# Designing a minibinder against the phenylalanine--tRNA ligase alpha subunit

The target was the phenylalanine--tRNA ligase alpha subunit from Desulfovibrionaceae.

Target sequence: MDNVKVQLENGDILEFSGELLSTASREVDHDARRSTVFEYRLFRRVDGEYLLVLDSYEKVRVRHFHLHFTALSDVQDYVSHDKGNEPLVRELFGAFHPGDDTEG

Starting minibinder: SKKYESYDIKLSDLSKEEQKLVDNGEYEFLRDKVKKIDPNLDEEDILSSMFQPLPDYVKVTVPLKQ

Backbone model:
Amino acid sequence: MDNVKVQLENGDILEFSGELLSTASREVDHDARRSTVFEYRLFRRVDGEYLLVLDSYEKVRVRHFHLHFTALSDVQDYVSHDKGNEPLVRELFGAFHPGDDTEG
Amino acid sequence: SKKYESYDIKLSDLSKEEQKLVDNGEYEFLRDKVKKIDPNLDEEDILSSMFQPLPDYVKVTVPLKQ
């Protein structure tokens, strides 16, 4: 468990004890000259809750979002809600994660 | 248990002026559209909304406090 600091949109810092479980990213192209990159970080807090942190990057603008969940399956439901997120779900949750297989 | 609501606001349903706001990264006006879709949402929850611009829509996530 580490001391984690997460940037909030209002400029404050969310600080907690927890562990980074996984990361993933997704790039969305809006037109030929503009794209948004989303970075996802999934934390498990020492209190047993999960924190999904979403940072979005558009040129020089960065936006910071986060959601709290009580169960990991709720995080999967959130990310899976958008059909376009299947590769993101695999990257973030490791549905085919090497460590989930007994043979590795 | 579900701790959020998610709303997909299609870009094709927006006016040209609203589409320009989205193109400029200005999403706060979408809170009003979400209020019309679900008038029972708590105002404080709506203010905490998250916005994800996608190719054909903006996903608006409203975290819910129980």
């Amino acid at each position: 468990m580490d001391n984690v600091k997460v940037q909030l949109e209002n400029g404050d810092i969310l600080e907690f004890s927890g562990e980074l479980l996984s990361t993933a990213s997704r790039e969305v192209d809006h037109d030929a000259r503009r794209s948004t990159v989303f970075e996802y970080r999934l934390f498990r807090r020492v209190d047993g809750e999960y924190l999904l942190v979403l940072d979005s990057y558009e040129k020089v603008r960065v936006r910071h979002f986060h959601l709290h969940f009580t169960a990991l399956s709720d995080v999967q439901d959130y990310v899976s809600h958008d059909k376009g997120n299947e590769p993101l779900v695999r990257e973030l949750f490791g549905a085919f994660h090497p460590g989930d297989d007994t043979e590795g | 248990s579900k701790k959020y609501e998610s709303y997909d606001i299609k870009l094709s349903d927006l006016s040209k002026e609203e589409q320009k706001l989205v193109d400029n990264g200005e999403y706060e006006f979408l809170r009003d559209k979400v209020k019309k879709i679900d008038p029972n949402l708590d105002e404080e929850d709506i203010l905490s909304s998250m916005f994800q611009p996608l190719p054909d829509y903006v996903k608006v996530t409203v975290p819910l406090k129980q």

All structures and binding outcomes here were computed, not measured.

The first mutant, Phe51Asn/Gln52Ser, changed the binder's second strand. Phe51 only grazed the target's Phe65, while Gln52 lay against target Phe38 and Leu54 and hydrogen-bonded to Tyr40 and Tyr78. The predicted effect was much weaker binding, so the starting design remained the parent. No reliable complex emerged. Serine was probably too short to reach glutamine's partners, though either replacement could have contributed.

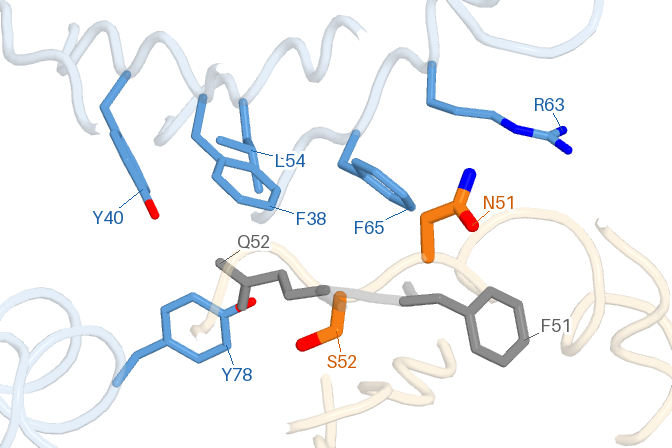
Phe51Asn/Gln52Ser, with old side chains gray, new ones orange, and target residues including Phe38, Tyr40, Phe65 and Tyr78 blue. Throughout, dashed lines are the polar contacts of just the one model drawn; the description keeps to bonds found in a majority of the models.

Tyr27Lys, in the second helix, replaced a tyrosine that hydrogen-bonded to target Glu58 and rested on Arg63. It was modelled as a strongly affinity-reducing change, with no dependable placement of the binder. Lysine could in principle pair with Glu58, but it lacks a ring and may have been repelled by Arg63.

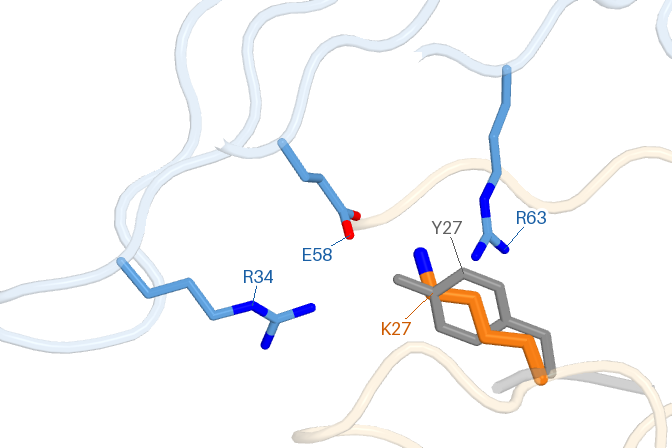
Tyr27Lys overlaid on the parent's pose, near target Glu58 and Arg63.

Tyr27Phe kept the ring that met target Arg63 and removed the hydroxyl. Predicted binding came out far weaker than for the parent, and the bound arrangement was uncertain. A ring alone was apparently insufficient, suggesting that the hydrogen bond to target Glu58 mattered.

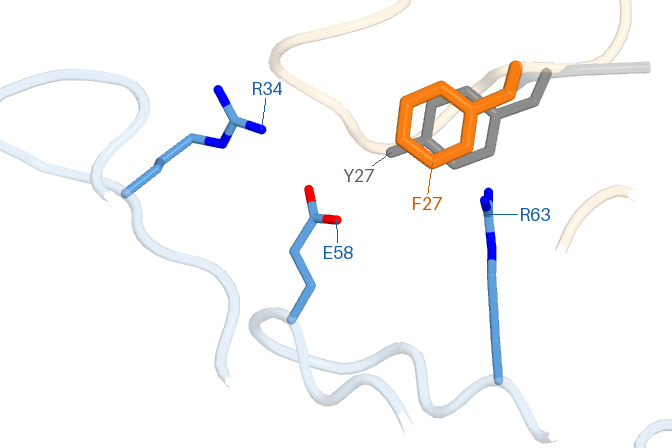
Tyr27Phe beside target Arg34, Glu58 and Arg63.

Met50Asp/Lys59His altered the second and third strands. Met50 sat against target Leu54, Phe65 and Leu67, while Lys59 hydrogen-bonded to target His81 and touched Asp82. The expected effect was much weaker binding, and no convincing complex formed in the model. Burying a charged aspartate in a hydrophobic patch was a plausible cause, although the histidine may also have hurt.

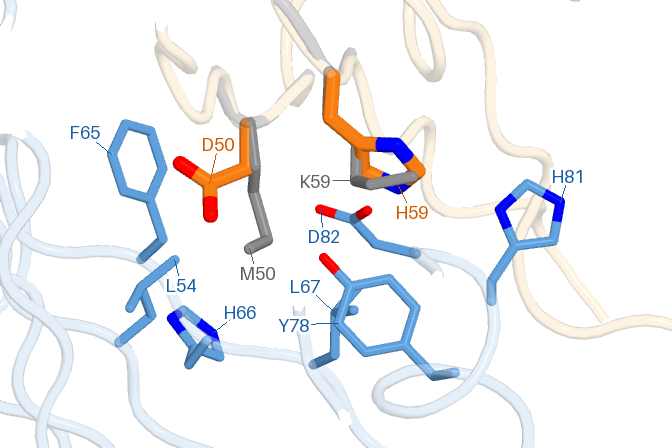
Met50Asp/Lys59His overlaid on the parent's pose, near target Phe65, Leu67, His81 and Asp82.

Ser49Met/Tyr57Met replaced a loop serine that brushed target Phe65 and a third-strand tyrosine that hydrogen-bonded to target Asp82. The pair was computed to reduce affinity. The pose was too uncertain to read, but methionine's lack of a hydroxyl at position 57 may have played a part.

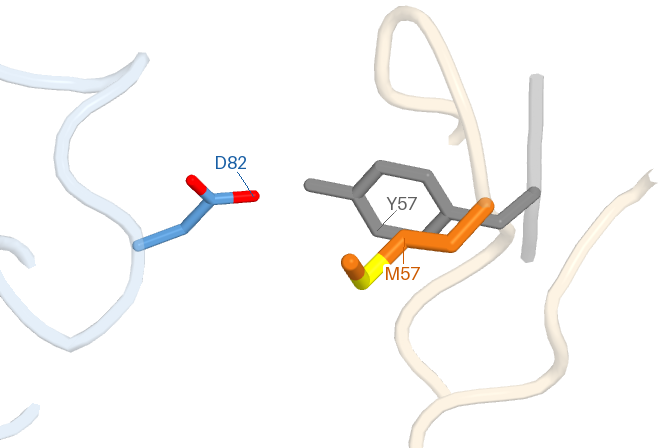
Tyr57Met beside target Asp82.

Thr61Lys changed a third-strand residue that touched target Leu67 and Tyr78 and hydrogen-bonded to the latter. Modelled binding came out far weaker than for the parent, still the starting design. The binder could not be placed reliably, perhaps because a long side chain did not fit where compact threonine had.

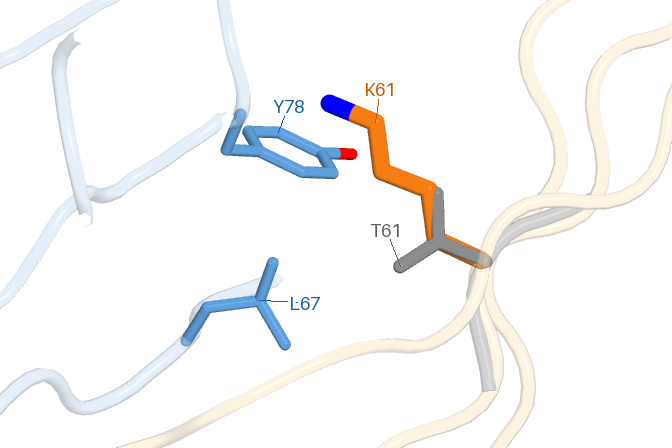
Thr61Lys overlaid on the parent's pose, near target Leu67 and Tyr78.

Pro53Asn replaced a second-strand proline lying against target His30 and Phe38. The predicted effect was stronger binding, and this mutant became the parent. Asn53 still touched His30 and added a backbone hydrogen bond to it. Elsewhere, binder Asp23 settled against target Arg34, while binder Gly25 lost its bond to target Arg61. Proline restricts the backbone and has no amide hydrogen, so removing it may have mattered more than adding asparagine.

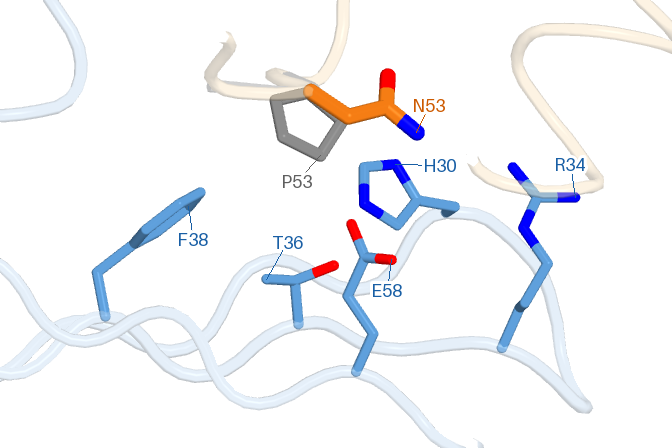
Pro53Asn with target His30, Arg34 and Phe38.

Gln52Val/Lys59Val put valine at two strand positions. Gln52 touched target Phe38 and Leu54 and hydrogen-bonded to Tyr40 and Tyr78. In this parent, Lys59 lay along target Tyr78, bonded to its backbone and formed a salt bridge with Asp82. The mutant was predicted to reduce affinity sharply. Val52 kept only Phe38, and Val59 had no lasting partner. Valine seemed too short at both sites, though their shares of the loss could not be separated.

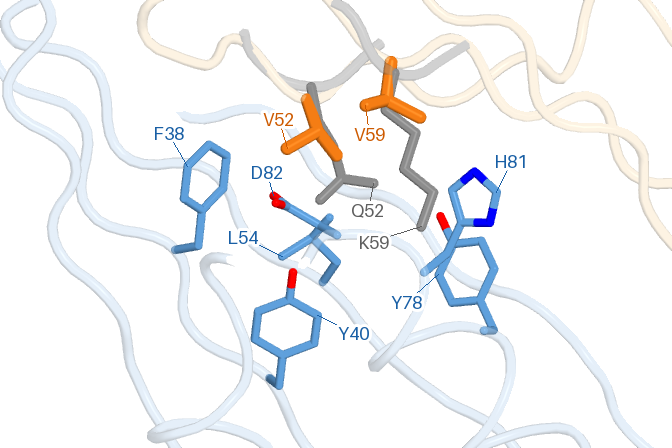
Gln52Val/Lys59Val with target Phe38, Tyr40, Tyr78 and Asp82.

Tyr4Val/Met50Ile changed a first-strand tyrosine resting on target Phe69 and Tyr78, and the methionine resting on target Phe65 and Leu67. Computed binding came out about equal to that of the parent, which was retained. Both new residues kept those partners, suggesting that these sites could accept other hydrophobic shapes.

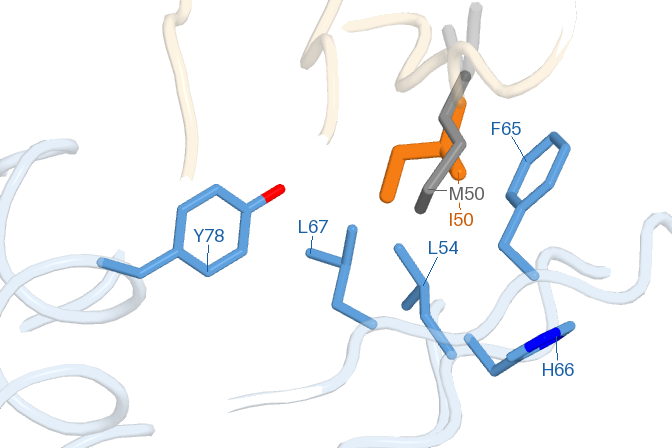
Met50Ile with target Leu54, Phe65 and Leu67.

Glu44Lys reversed the charge of a third-helix residue with no stable target contact. The expected effect was stronger binding, and the replacement was carried forward. Lys44 had no stable partner either, so contacts did not explain the gain. Removing a negative charge might have eased long-range repulsion from the acidic target.

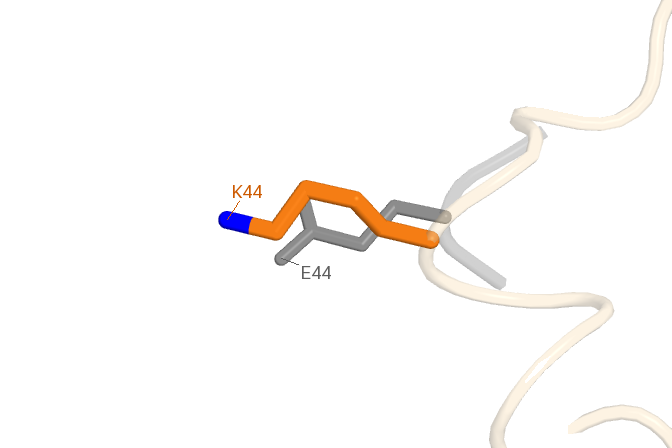
Glu44Lys, with no target residue close enough to draw.

Ser6Ile/Gln52Met replaced a first-strand serine that had no regular partner, and the glutamine then touching target Phe38 and Leu54 and hydrogen-bonding to Tyr40. The pair was modelled as affinity-enhancing and became the parent. Ile6 reached target Tyr78 and His81, while Met52 kept Phe38 and Leu54 without the hydrogen bond. Binder Asp8 and Lys59 also settled against His81, and Asp8 no longer sat close to the like-charged target Asp82. Added hydrophobic contact probably outweighed the hydrogen bonds lost here and elsewhere, but neither replacement was tested alone.

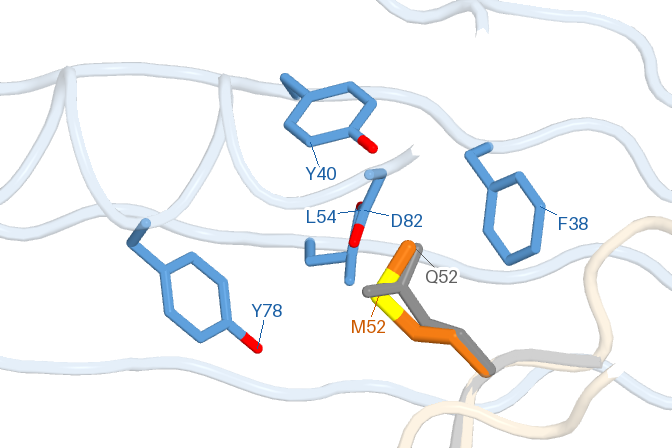
Gln52Met with target Phe38, Tyr40 and Leu54.

Lys2Pro/Lys44Gly removed lysines from the N-terminal loop and third helix, neither in steady contact with the target. Predicted binding came out stronger than for the parent, and both replacements were kept. Pro2 lay against target His68, while Gly44 remained without a partner. Binder Ser1 gained a hydrogen bond to target Glu49, and binder Tyr4 traded target Tyr78 for Leu67 and a bond to the His68 backbone. A better-seated N-terminus was a plausible reason, although glycine may have contributed.

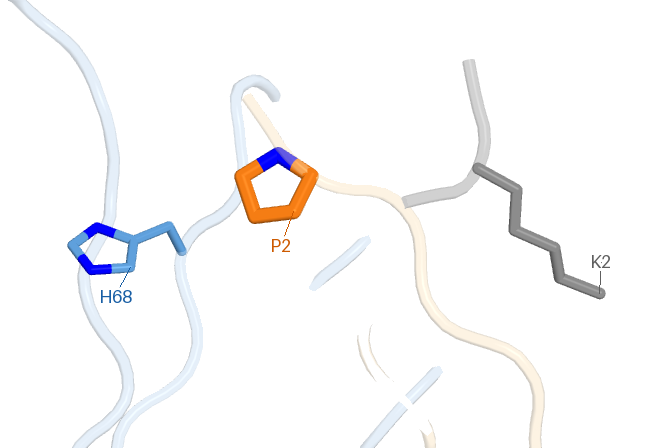
Lys2Pro beside target His68, with the earlier binder overlaid on the mutant's pose.

Tyr4Gly/Lys59His replaced that tyrosine, which touched target Leu67, His68 and Phe69, and the lysine engaging target Tyr78, His81 and Asp82. The computed effect was much weaker binding. Gly4 made no lasting contact, His59 only skimmed His81 and Asp82, and binder Ser1 and Pro2 lost their partners. Unlike the earlier valine, glycine offered no side chain to pack, and histidine probably lacked the reach and charge for the salt bridge.

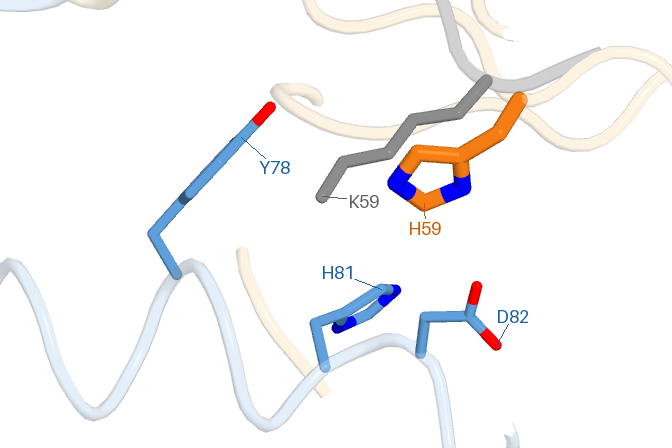
Lys59His with target Tyr78, His81 and Asp82.

Met50Val/Thr61Val changed the methionine on target Phe65 and Leu67 and the threonine hydrogen-bonded to target Tyr78. This was predicted to be a strongly affinity-reducing change. Val50 kept only Phe65, and Val61 merely brushed Leu67 and Tyr78. Valine is smaller than the isoleucine tolerated at position 50 and lacks threonine's hydroxyl, so either difference could have been responsible.

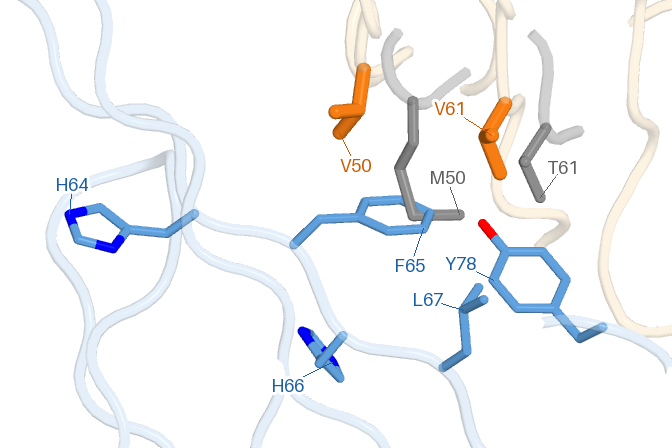
Met50Val/Thr61Val with target Phe65, Leu67 and Tyr78.

Pro2Asp/Leu54Gln replaced the proline on target His68 and the binder's own Leu54, a second-strand residue touching target Phe38 and Asp82. Modelled binding came out far weaker than for the parent. The pose shifted, with Asp2 still on His68 but close to target Glu49, and Gln54 had no stable contact. Charge repulsion and lost packing likely outweighed a new salt bridge between binder Lys3 and target Asp74.

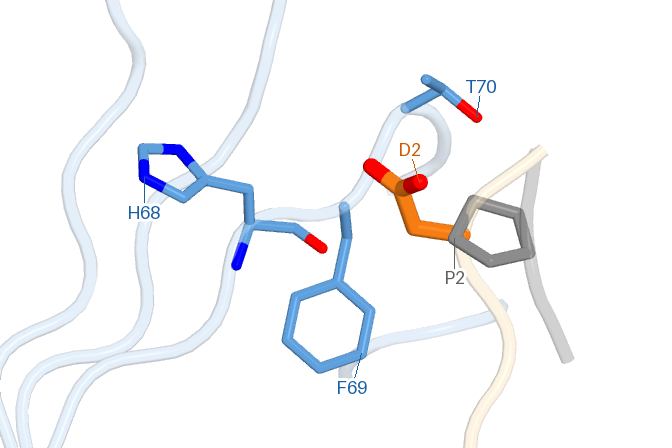
Pro2Asp near target His68, Phe69 and Thr70, with the earlier binder overlaid on the mutant's pose.

Thr61Met replaced the threonine that touched and hydrogen-bonded to target Tyr78. The predicted effect was much weaker binding, with no trustworthy pose. Together with the lysine and valine mutants, this suggested a need for a small side chain bearing a hydroxyl.

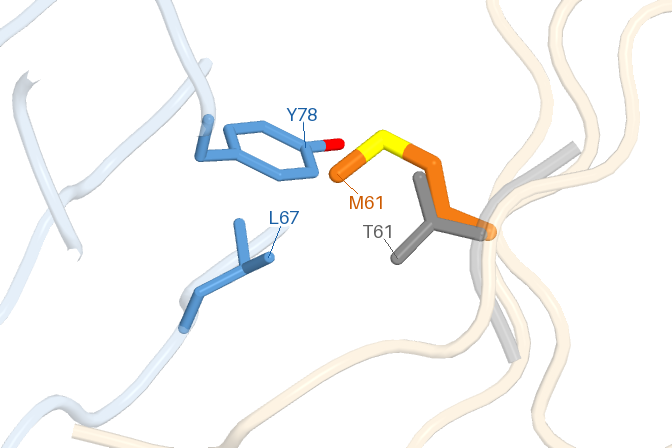
Thr61Met overlaid on the parent's pose, near target Leu67 and Tyr78.

The best design therefore carried Lys2Pro/Ser6Ile/Glu44Gly/Gln52Met/Pro53Asn. Its interface was confidently modelled, and it was predicted to bind far more strongly than the starting design.

Final sequence: SPKYEIYDIKLSDLSKEEQKLVDNGEYEFLRDKVKKIDPNLDEGDILSSMFMNLPDYVKVTVPLKQ

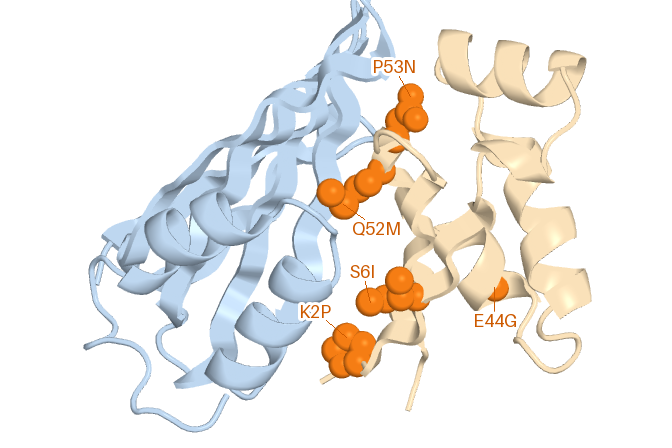
The final complex, with the target pale blue, the binder pale orange and side chains that differ from the start as orange spheres.

The predictions favored hydrophobic binder side chains against the target's aromatic and leucine residues: Tyr4 on Leu67 and Phe69, Ile6 on Tyr78 and His81, Met50 on Phe65 and Leu67, and both Met52 and Leu54 on Phe38. Valine at binder position 4 and isoleucine at 50 were tolerated together in an earlier parent. Around this packing, they favored specific polar links from binder to target: Tyr27 to Glu58, Lys59 to Asp82, Thr61 to Tyr78, and a backbone bond from Asn53 to His30. At the binder's N-terminus, Ser1 and Pro2 met target Glu49 and His68.

The models argued most directly against replacing binder Tyr27 or Thr61, or keeping proline at 53. Paired replacements also suggested avoiding acidic residues at binder positions 2 and 50, glycine at 4, a polar residue at 54, and side chains too short to reach the target from 50, 52 and 59.